Substitutions in a minibinder against a Vagococcus acetyltransferase

The target is the [ribosomal protein bS18]-alanine N-acetyltransferase from Vagococcus.

Target sequence: MIKHKEEYGKEELAQRLWQISQASFDYGSPWNVDQFLADINNPVSHYVLVEKVEKVIGYVVFHQVLDEAEVINIAVLPEFKGKKVAQELLEYGLKEIGENVQQVFLEVRETNDSAKGLYLKVGFEEIGRRKAYYHHPEEDGLVMRWQTN

Starting binder sequence: GVSKKDREILEFFEGLLREMVRLIKEISYFPDRLTKEELEEAKKELEEIMEEIEKEYYKLIDKVENPEVKRKMKVLFGFNEWYKKNPDFPKVA

Computed backbone of the complex, before any changes:
């Protein structure tokens, strides 16, 4: 069931999203709980959440400013990977931010082949590289872009 | 609808945010198109536009009559203030 950030207490949601992120990423959560809370309070953040048995199991976060957006974060609990949950989150979120969006950007670790495969499948294309963008460990970031036709 | 005055205020304010977003993209998504000097200048311009957005918000917000125009300006200003506090916010996808 798709849900949105306004349906939850902010502190409780921040903690839950951190737990999902901590479990999902190879090097642990890129955001701490306070960063989730800060972004939940960001007026341009759009959260799409998937809930199973009354628990959030995956999320995607967009920032939408005017006619442009970014995918800022995405994760799914490991036991729900391989079930197209992340693809559904992305596609639902892109549809929700609507016809007014001209471009959507994201950054991804260069070695994250699973995420890159997902983004290519959804229609993103690689457009650039940021040297040493990620840390712990240090790694280049790839910049990808989705465009309306 | 929206009055001519309110529309002109919104369009002006949105123009400032559009420039802010352009600079963020230039710095974040296309940095290899800039020399080191150009990158530092873009960062300085970004700081300047964020200060201008704050100034213009407080100058203009009470002149706006239409509630939806006010709401749109408040969202955009809120992003500007959020970004000032979170300029290096990690992007993960």
């Amino acid at each position: 069931m798709i849900k949105h950030k306004e349906e939850y207490g902010k502190e409780e949601l921040a903690q839950r999203l951190w737990q999902i992120s901590q479990a999902s990423f190879d090097y642990g959560s890129p955001w701490n709980v306070d960063q989730f809370l800060a972004d939940i309070n960001n007026p341009v953040s759009h959260y799409v959440l998937v809930e199973k048995v009354e628990k959030v199991i995956g999320y995607v976060v967009f920032h939408q400013v005017l006619d442009e957006a970014e995918v800022i974060n995405i994760a799914v609990l490991p036991e729900f990977k391989g079930k197209k949950v992340a693809q559904e989150l992305l596609e639902y979120g892109l549809k929700e931010i609507g016809e007014n969006v001209q471009q959507v950007f994201l950054e991804v670790r260069e070695t994250n082949d699973s995420a890159k495969g997902l983004y290519l499948k959804v229609g993103f294309e690689e457009i650039g590289r940021r040297k040493a963008y990620y840390h712990h460990p240090e790694e280049d970031g790839l910049v990808m872009r989705w465009q309306t036709n | 609808g929206v009055s001519k005055k309110d529309r002109e205020i919104l369009e002006f304010f949105e123009g400032l945010l559009r420039e802010m977003v352009r600079l963020i993209k230039e710095i974040s998504y296309f940095p290899d198109r800039l020399t080191k000097e150009e990158l530092e200048e873009a960062k300085k311009e970004l700081e300047e536009i964020m200060e201008e957005i704050e100034k213009e918000y407080y100058k203009l917000i009470d002149k706006v009559e239409n509630p939806e125009v006010k709401r749109k300006m408040k969202v955009l200003f809120g992003f500007n203030e959020w970004y000032k506090k979170n300029p290096d916010f990690p992007k993960v996808a």

Every structure and binding outcome described here is computed rather than measured.

The first variant changes the binder's tryptophan 82 to histidine and proline 90 to valine. Checked in silico, it looks like a large downgrade. Trp82, in the binder's third helix, hydrogen-bonds to the backbone of the target's Ala38 and rests against its Asn42 and His63. Pro90, in the binder's tail, lies against the target's Trp31 and Gln35. The variant has no reliable bound pose, and either the smaller ring or the more flexible tail could be responsible.

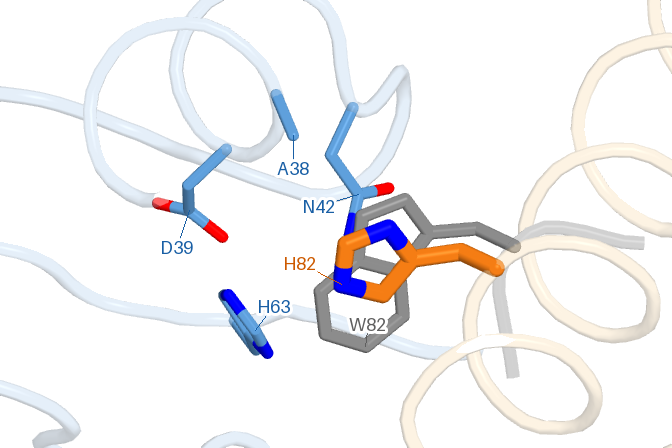
Tryptophan 82 to histidine near the target's Ala38, Asn42 and His63, with the old side chain gray, the new one orange and target residues blue. Each close-up shows one of several predicted models, with close polar atoms joined by dashes; the text goes by what most predictions agree on, which may be fewer bonds.

Relative to the working design, still the starting sequence, leucine 17 to isoleucine with valine 21 to glutamine leaves the predicted association about the same. In the binder's first helix, Ile17 meets the target's Leu66 more fully, and Gln21 stays against the target's Val65 while hydrogen-bonding to its backbone. Some packing by the binder's Lys25 and Tyr29 disappears, perhaps offsetting these gains. Neither substitution is kept.

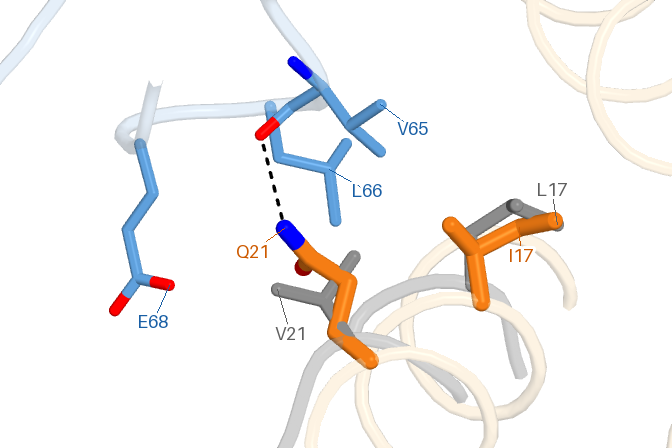
Valine 21 to glutamine and leucine 17 to isoleucine beside the target's Val65, Leu66 and Glu68.

For phenylalanine 79 to glutamine with asparagine 86 to aspartate, the predicted binding outlook is strongly negative. The binder's Phe79 covers the target's Val44 and Val65, whereas its Asn86 only grazes the target's Ala38. No convincing complex forms. A polar amide is a poor cover for valines, which makes position 79 the likelier cause.

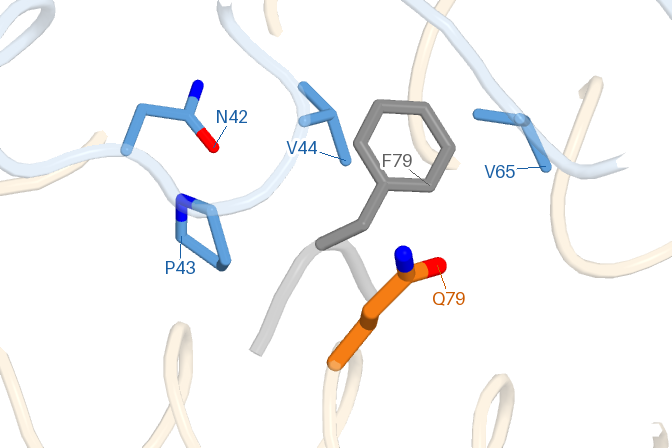
Phenylalanine 79 to glutamine among the target's Asn42, Pro43, Val44 and Val65.

Judged against the working design, serine 28 to aspartate with phenylalanine 79 to tyrosine confers improved predicted binding. The binder's Tyr79 keeps an aromatic ring on the same target valines. Its Asp28 retains the backbone hydrogen bond to the target's Arg130 but brings a negative charge near the target's Glu70. These contacts do not explain the gain, and neither substitution can be credited alone. Both enter the working design.

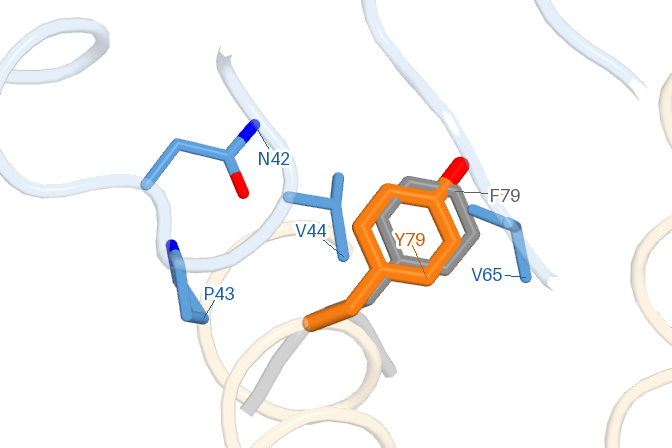
Phenylalanine 79 to tyrosine with the target's Asn42, Pro43, Val44 and Val65.

If phenylalanine 30 to isoleucine and tryptophan 82 to phenylalanine are applied, binding is expected to fall sharply. The binder's Phe30 lies against the target's Phe105 and Ile127, but Ile30 finds no lasting partner. Phe82 keeps only the target's Asn42, losing Ala38, Asp39 and His63. Phenylalanine lacks tryptophan's reach and its ring NH, so aromatic character alone may not suffice here.

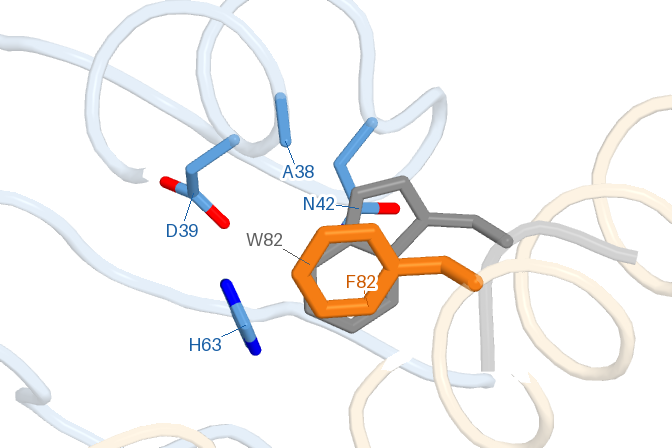
Tryptophan 82 to phenylalanine beside the target's Ala38, Asp39, Asn42 and His63.

After leucine 76 to valine and tryptophan 82 to leucine, the binder is predicted to show a large loss in affinity. It no longer docks in a dependable way. Valine shortens the side chain that reaches the target's Leu66, and leucine cannot donate a hydrogen bond to the target's Ala38, so both may contribute.

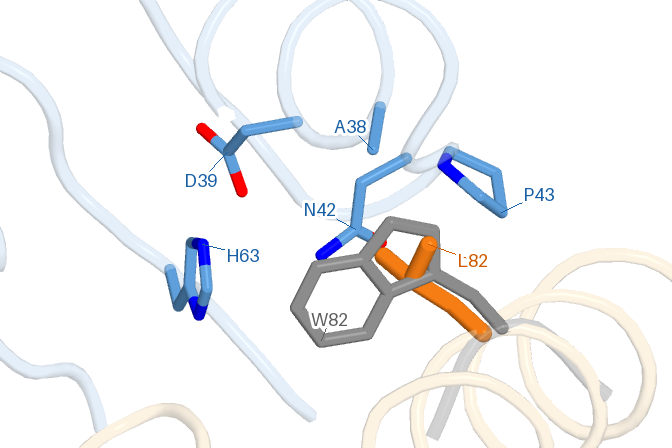
Tryptophan 82 to leucine, laid onto the earlier design's pose, near the target's Ala38, Asn42 and His63.

Arginine 18 to leucine with phenylalanine 89 to tyrosine looks, in silico, like a major downgrade. The binder's Leu18 still touches the target's Leu66 but gives up arginine's salt bridge to its Asp67. In the tail, Tyr89 preserves contact with the target's Trp31, Gln35 and Asp39 and adds a hydrogen bond to the Gln35 backbone. The lost bridge is a plausible cause, although the binder's Lys25 and Phe30 also lose packing and its Lys91 nears the like-charged target Arg130.

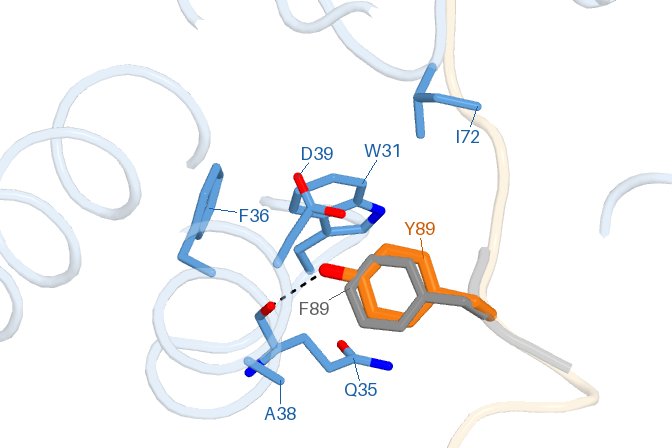
Phenylalanine 89 to tyrosine near the target's Trp31, Gln35 and Asp39.

Relative to the working design, arginine 18 to tryptophan with alanine 93 to aspartate greatly weakens the modelled association. No pose can be trusted. The binder's last residue, Ala93, normally nestles against the target's Val71, Leu106 and Tyr119, with backbone hydrogen bonds to its Glu107 and Tyr119. A carboxylate probably suits this largely nonpolar recess badly, and Trp18 cannot replace the salt bridge.

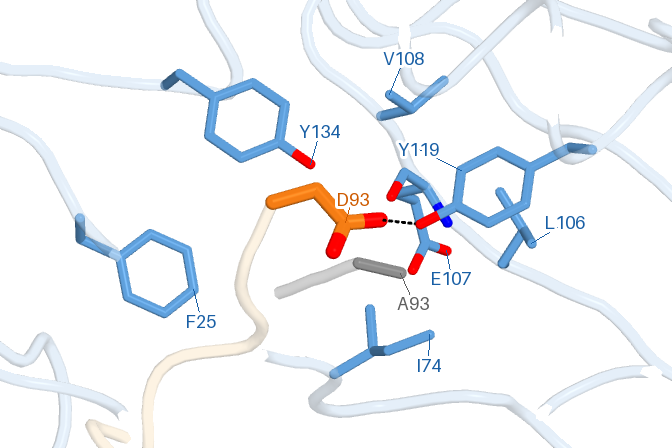
Alanine 93 to aspartate near the target's Leu106, Glu107 and Tyr119.

With leucine 76 to asparagine and phenylalanine 89 to histidine, the computed outlook is negative. The binder's Asn76 hardly reaches the target's Leu66, and its His89 leaves the target's Trp31 and Asp39, only brushing Gln35. Both trade hydrophobic surface for polarity. New contacts from the binder's Leu17 and Asp88 apparently fail to compensate.

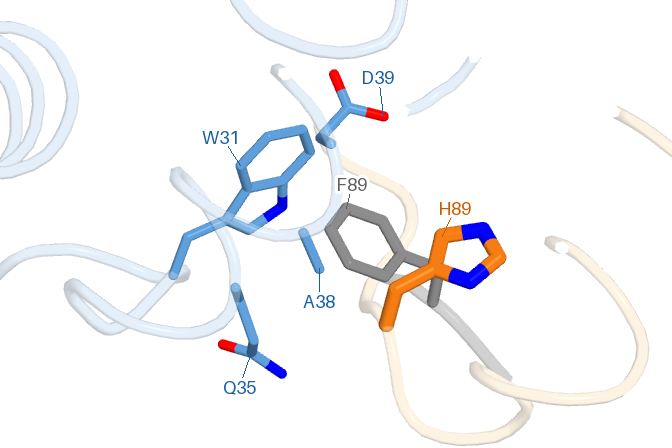
Phenylalanine 89 to histidine beside the target's Trp31, Gln35, Ala38 and Asp39.

Tyrosine 29 to phenylalanine with phenylalanine 89 to arginine, judged against the working design, confers much diminished predicted binding. The binder's Phe29 still lies on the target's Glu70, Phe105, Glu107 and Val143, but loses Leu106 and the hydrogen bond to Glu70. Its Arg89 abandons the patch around the target's Trp31 and merely skims Ile72, suggesting that a flexible cation cannot stand in for the ring.

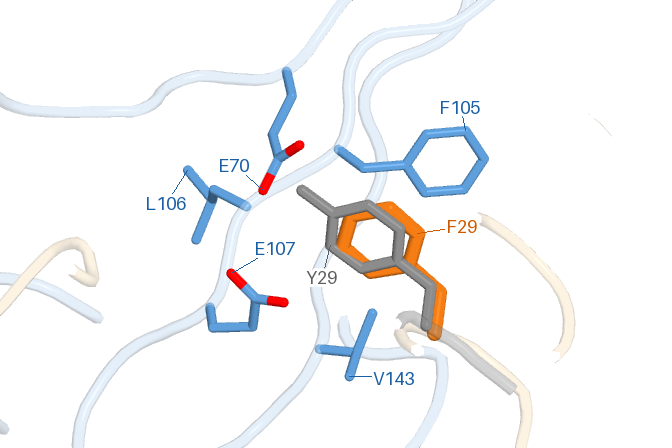
Tyrosine 29 to phenylalanine among the target's Glu70, Phe105, Leu106, Glu107 and Val143.

If lysine 25 to glutamate accompanies tyrosine 29 to phenylalanine, binding is expected to go down. The binder's Lys25 forms a salt bridge with the target's Glu68, and Glu25 replaces that attraction with a like charge. Phe29 again lacks the hydrogen bond to the target's Glu70. The milder loss here hints that Arg89 added to the previous variant's decline.

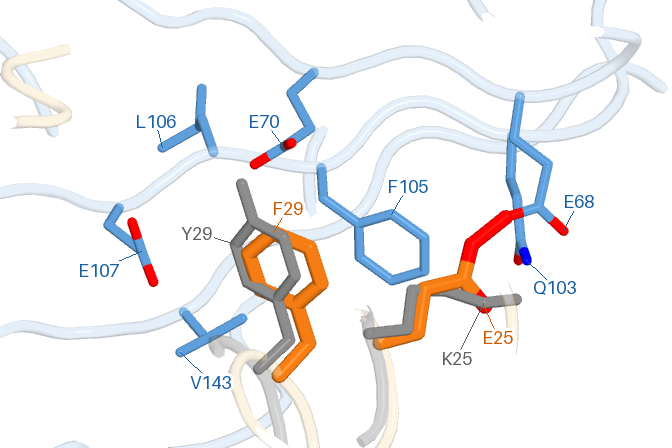
Tyrosine 29 to phenylalanine and lysine 25 to glutamate near the target's Glu68, Glu70 and Phe105.

After leucine 76 to asparagine and tyrosine 79 to serine, predicted affinity falls far below that of the working design. The binder finds no credible pose. An earlier variant containing Asn76 still docked, so suspicion falls on Ser79, which is too small to cover the target's Val44 and Val65.

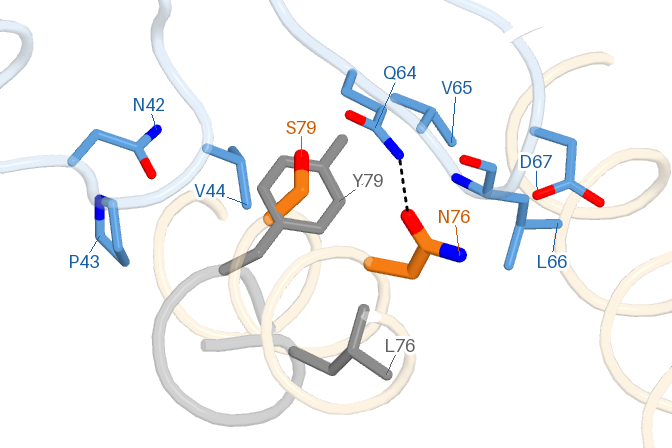
Tyrosine 79 to serine and leucine 76 to asparagine near the target's Val44, Val65 and Leu66.

Checked computationally, tyrosine 79 to isoleucine with tryptophan 82 to glutamate looks like a severe downgrade. The placement of the binder becomes uncertain. Isoleucine is hydrophobic but lacks a broad face for the target's valines, while glutamate puts a negative charge where tryptophan touched the target's Asp39. Their effects cannot be separated.

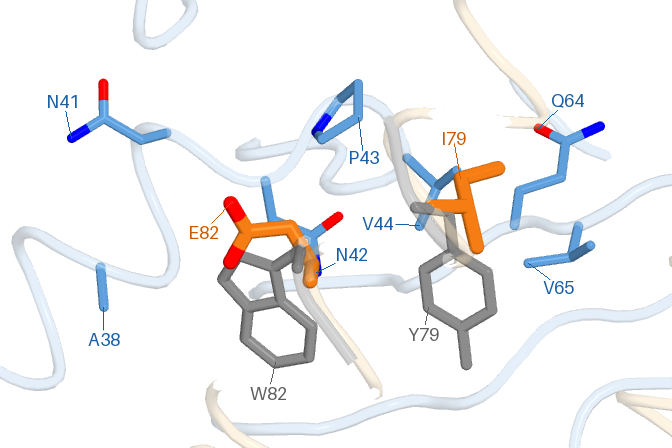
Tryptophan 82 to glutamate and tyrosine 79 to isoleucine, laid onto the earlier design's pose, near the target's Ala38, Asn42, Val44 and Val65.

Relative to the working design, tryptophan 82 to glutamine with proline 90 to asparagine markedly weakens the predicted association. Again no reliable complex emerges. Glutamine can donate a hydrogen bond but has little surface to lay against the target's Asn42 and His63. Asparagine also removes the proline ring from the target's Trp31.

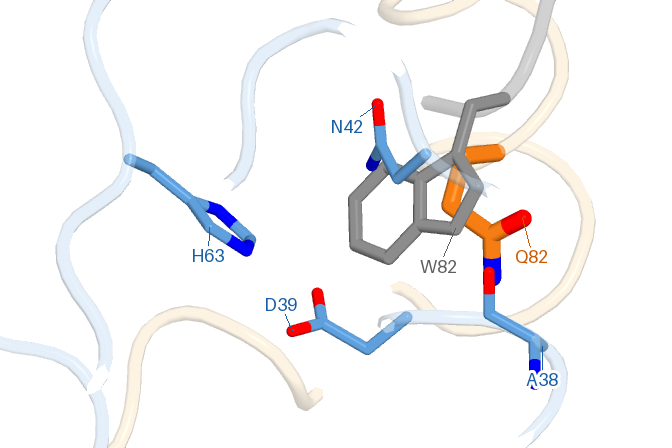
Tryptophan 82 to glutamine with the target's Ala38, Asp39, Asn42 and His63.

For arginine 18 to tyrosine with lysine 91 to glutamine, the modelled outlook is strongly negative. The binder's Arg18 pairs with the target's Asp67, and its Lys91 pairs with the target's Glu70 while touching Ile72. The variant has no well-defined pose, plausibly because it removes positive charges facing an acidic stretch of the target.

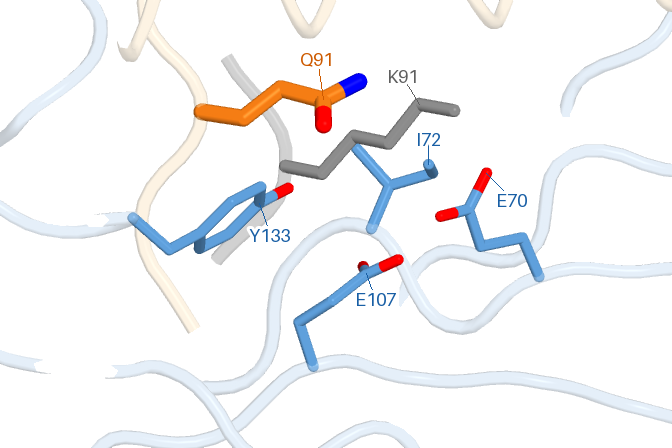
Lysine 91 to glutamine near the target's Glu70, Ile72, Glu107 and Tyr133.

Judged against the working design, leucine 17 to phenylalanine with isoleucine 49 to leucine confers improved predicted binding. The binder's Leu17 only skims the target's Val65 and Leu66, whereas the larger Phe17 settles against Val65. Position 49, in the binder's second helix, has no lasting target contact before or after. Better coverage of the valine is the natural inference, though Leu49 could help indirectly. Both are carried forward.

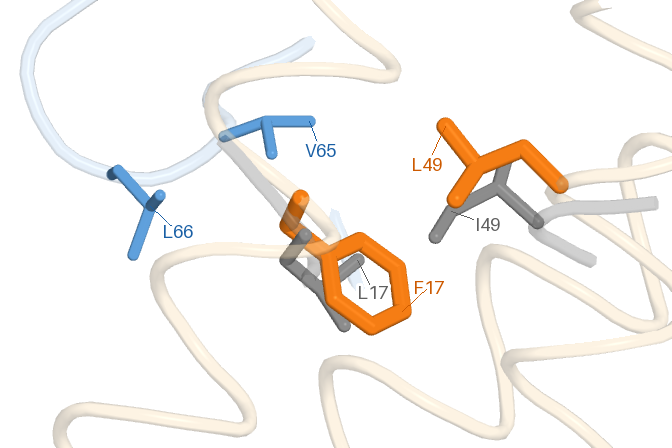
Leucine 17 to phenylalanine and isoleucine 49 to leucine, with the target's Val65 and Leu66.

If phenylalanine 30 to tryptophan and lysine 91 to tyrosine are introduced, binding is expected to drop. The binder's Trp30 shifts from the target's Ile127 to its Gly128 and Val143. Tyr91 lies against the target's Glu70 and Ile72 but cannot form a salt bridge. The binder's Val21 and Lys25 also lose packing, suggesting that the bulkier residues disturb the fit.

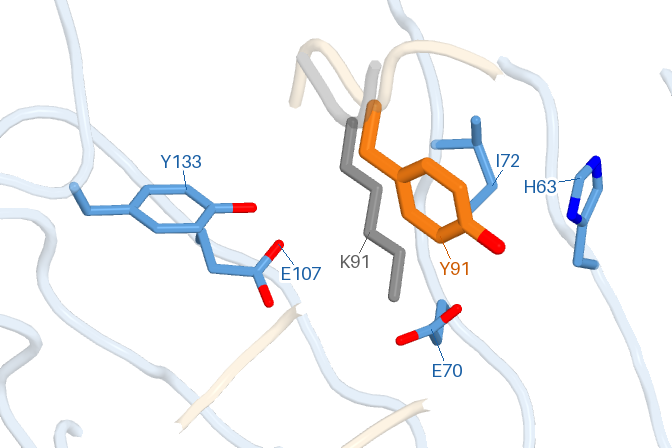
Lysine 91 to tyrosine near the target's His63, Glu70, Ile72 and Glu107.

After glutamate 14 to glutamine and lysine 25 to threonine, the binder shows rough parity in predicted affinity with the working design. Its Gln14 touches the target's Leu66 as glutamate did. Its Thr25 keeps the target's Phe105 but loses Glu68, salt bridge included. That bridge therefore seems dispensable, and the earlier Glu25 may have done harm through repulsion. Neither substitution is kept.

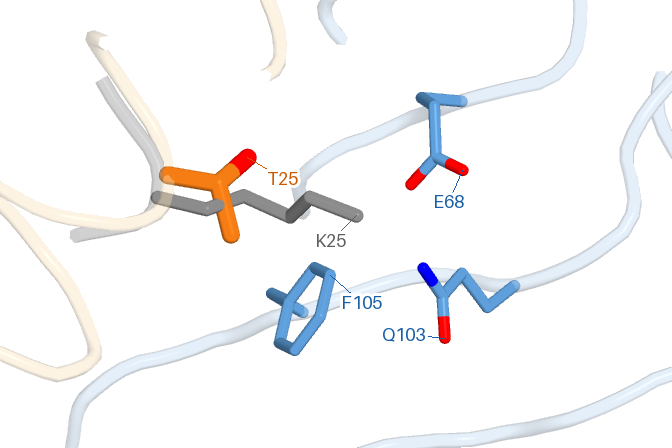
Lysine 25 to threonine beside the target's Glu68, Gln103 and Phe105.

The best design overall carries leucine 17 to phenylalanine, serine 28 to aspartate, isoleucine 49 to leucine and phenylalanine 79 to tyrosine. It is predicted to bind far better than the starting design, with a confidently modelled interface.

Final binder sequence: GVSKKDREILEFFEGLFREMVRLIKEIDYFPDRLTKEELEEAKKELEELMEEIEKEYYKLIDKVENPEVKRKMKVLFGYNEWYKKNPDFPKVA

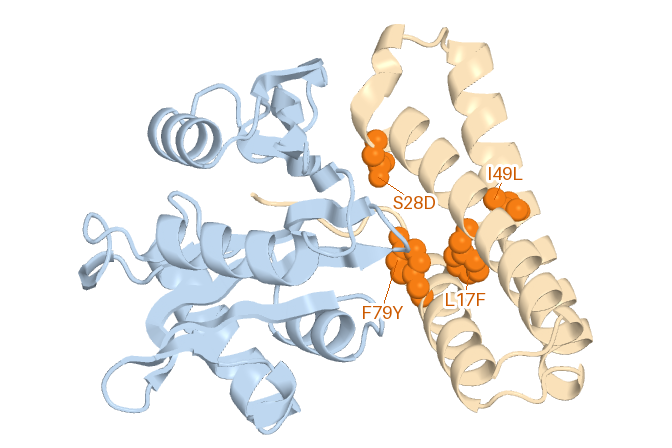
The whole final complex, with the target pale blue, the binder pale orange and side chains that differ from the start as orange spheres.

The predictions favor a binder that covers the target's hydrophobic patches with rings: phenylalanine at binder position 17 against the target's Val65, tyrosine or phenylalanine at 79 over its Val44 and Val65, and phenylalanine at 30 against its Ile127, with leucine at 76 on its Leu66. They favor tryptophan at 82, which combines broad packing with a hydrogen bond to the target's Ala38; every variant replacing it fares much worse. In the binder's tail, they favor Phe89 and Pro90 against the target's Trp31, and a small Ala93 whose backbone pairs with the target's Glu107.

Facing the target's acidic Asp67 and Glu70, the predictions favor the binder's Arg18 and Lys91 and the hydroxyl of its Tyr29. Binder positions 14, 21 and 25 appear more tolerant. Because substitutions come in pairs, each preference is an inference, but the changes to avoid are shrinking the rings at 79, 82 and 89, removing the positive charges at 18 and 91, and placing an acid at 25, 82 or 93.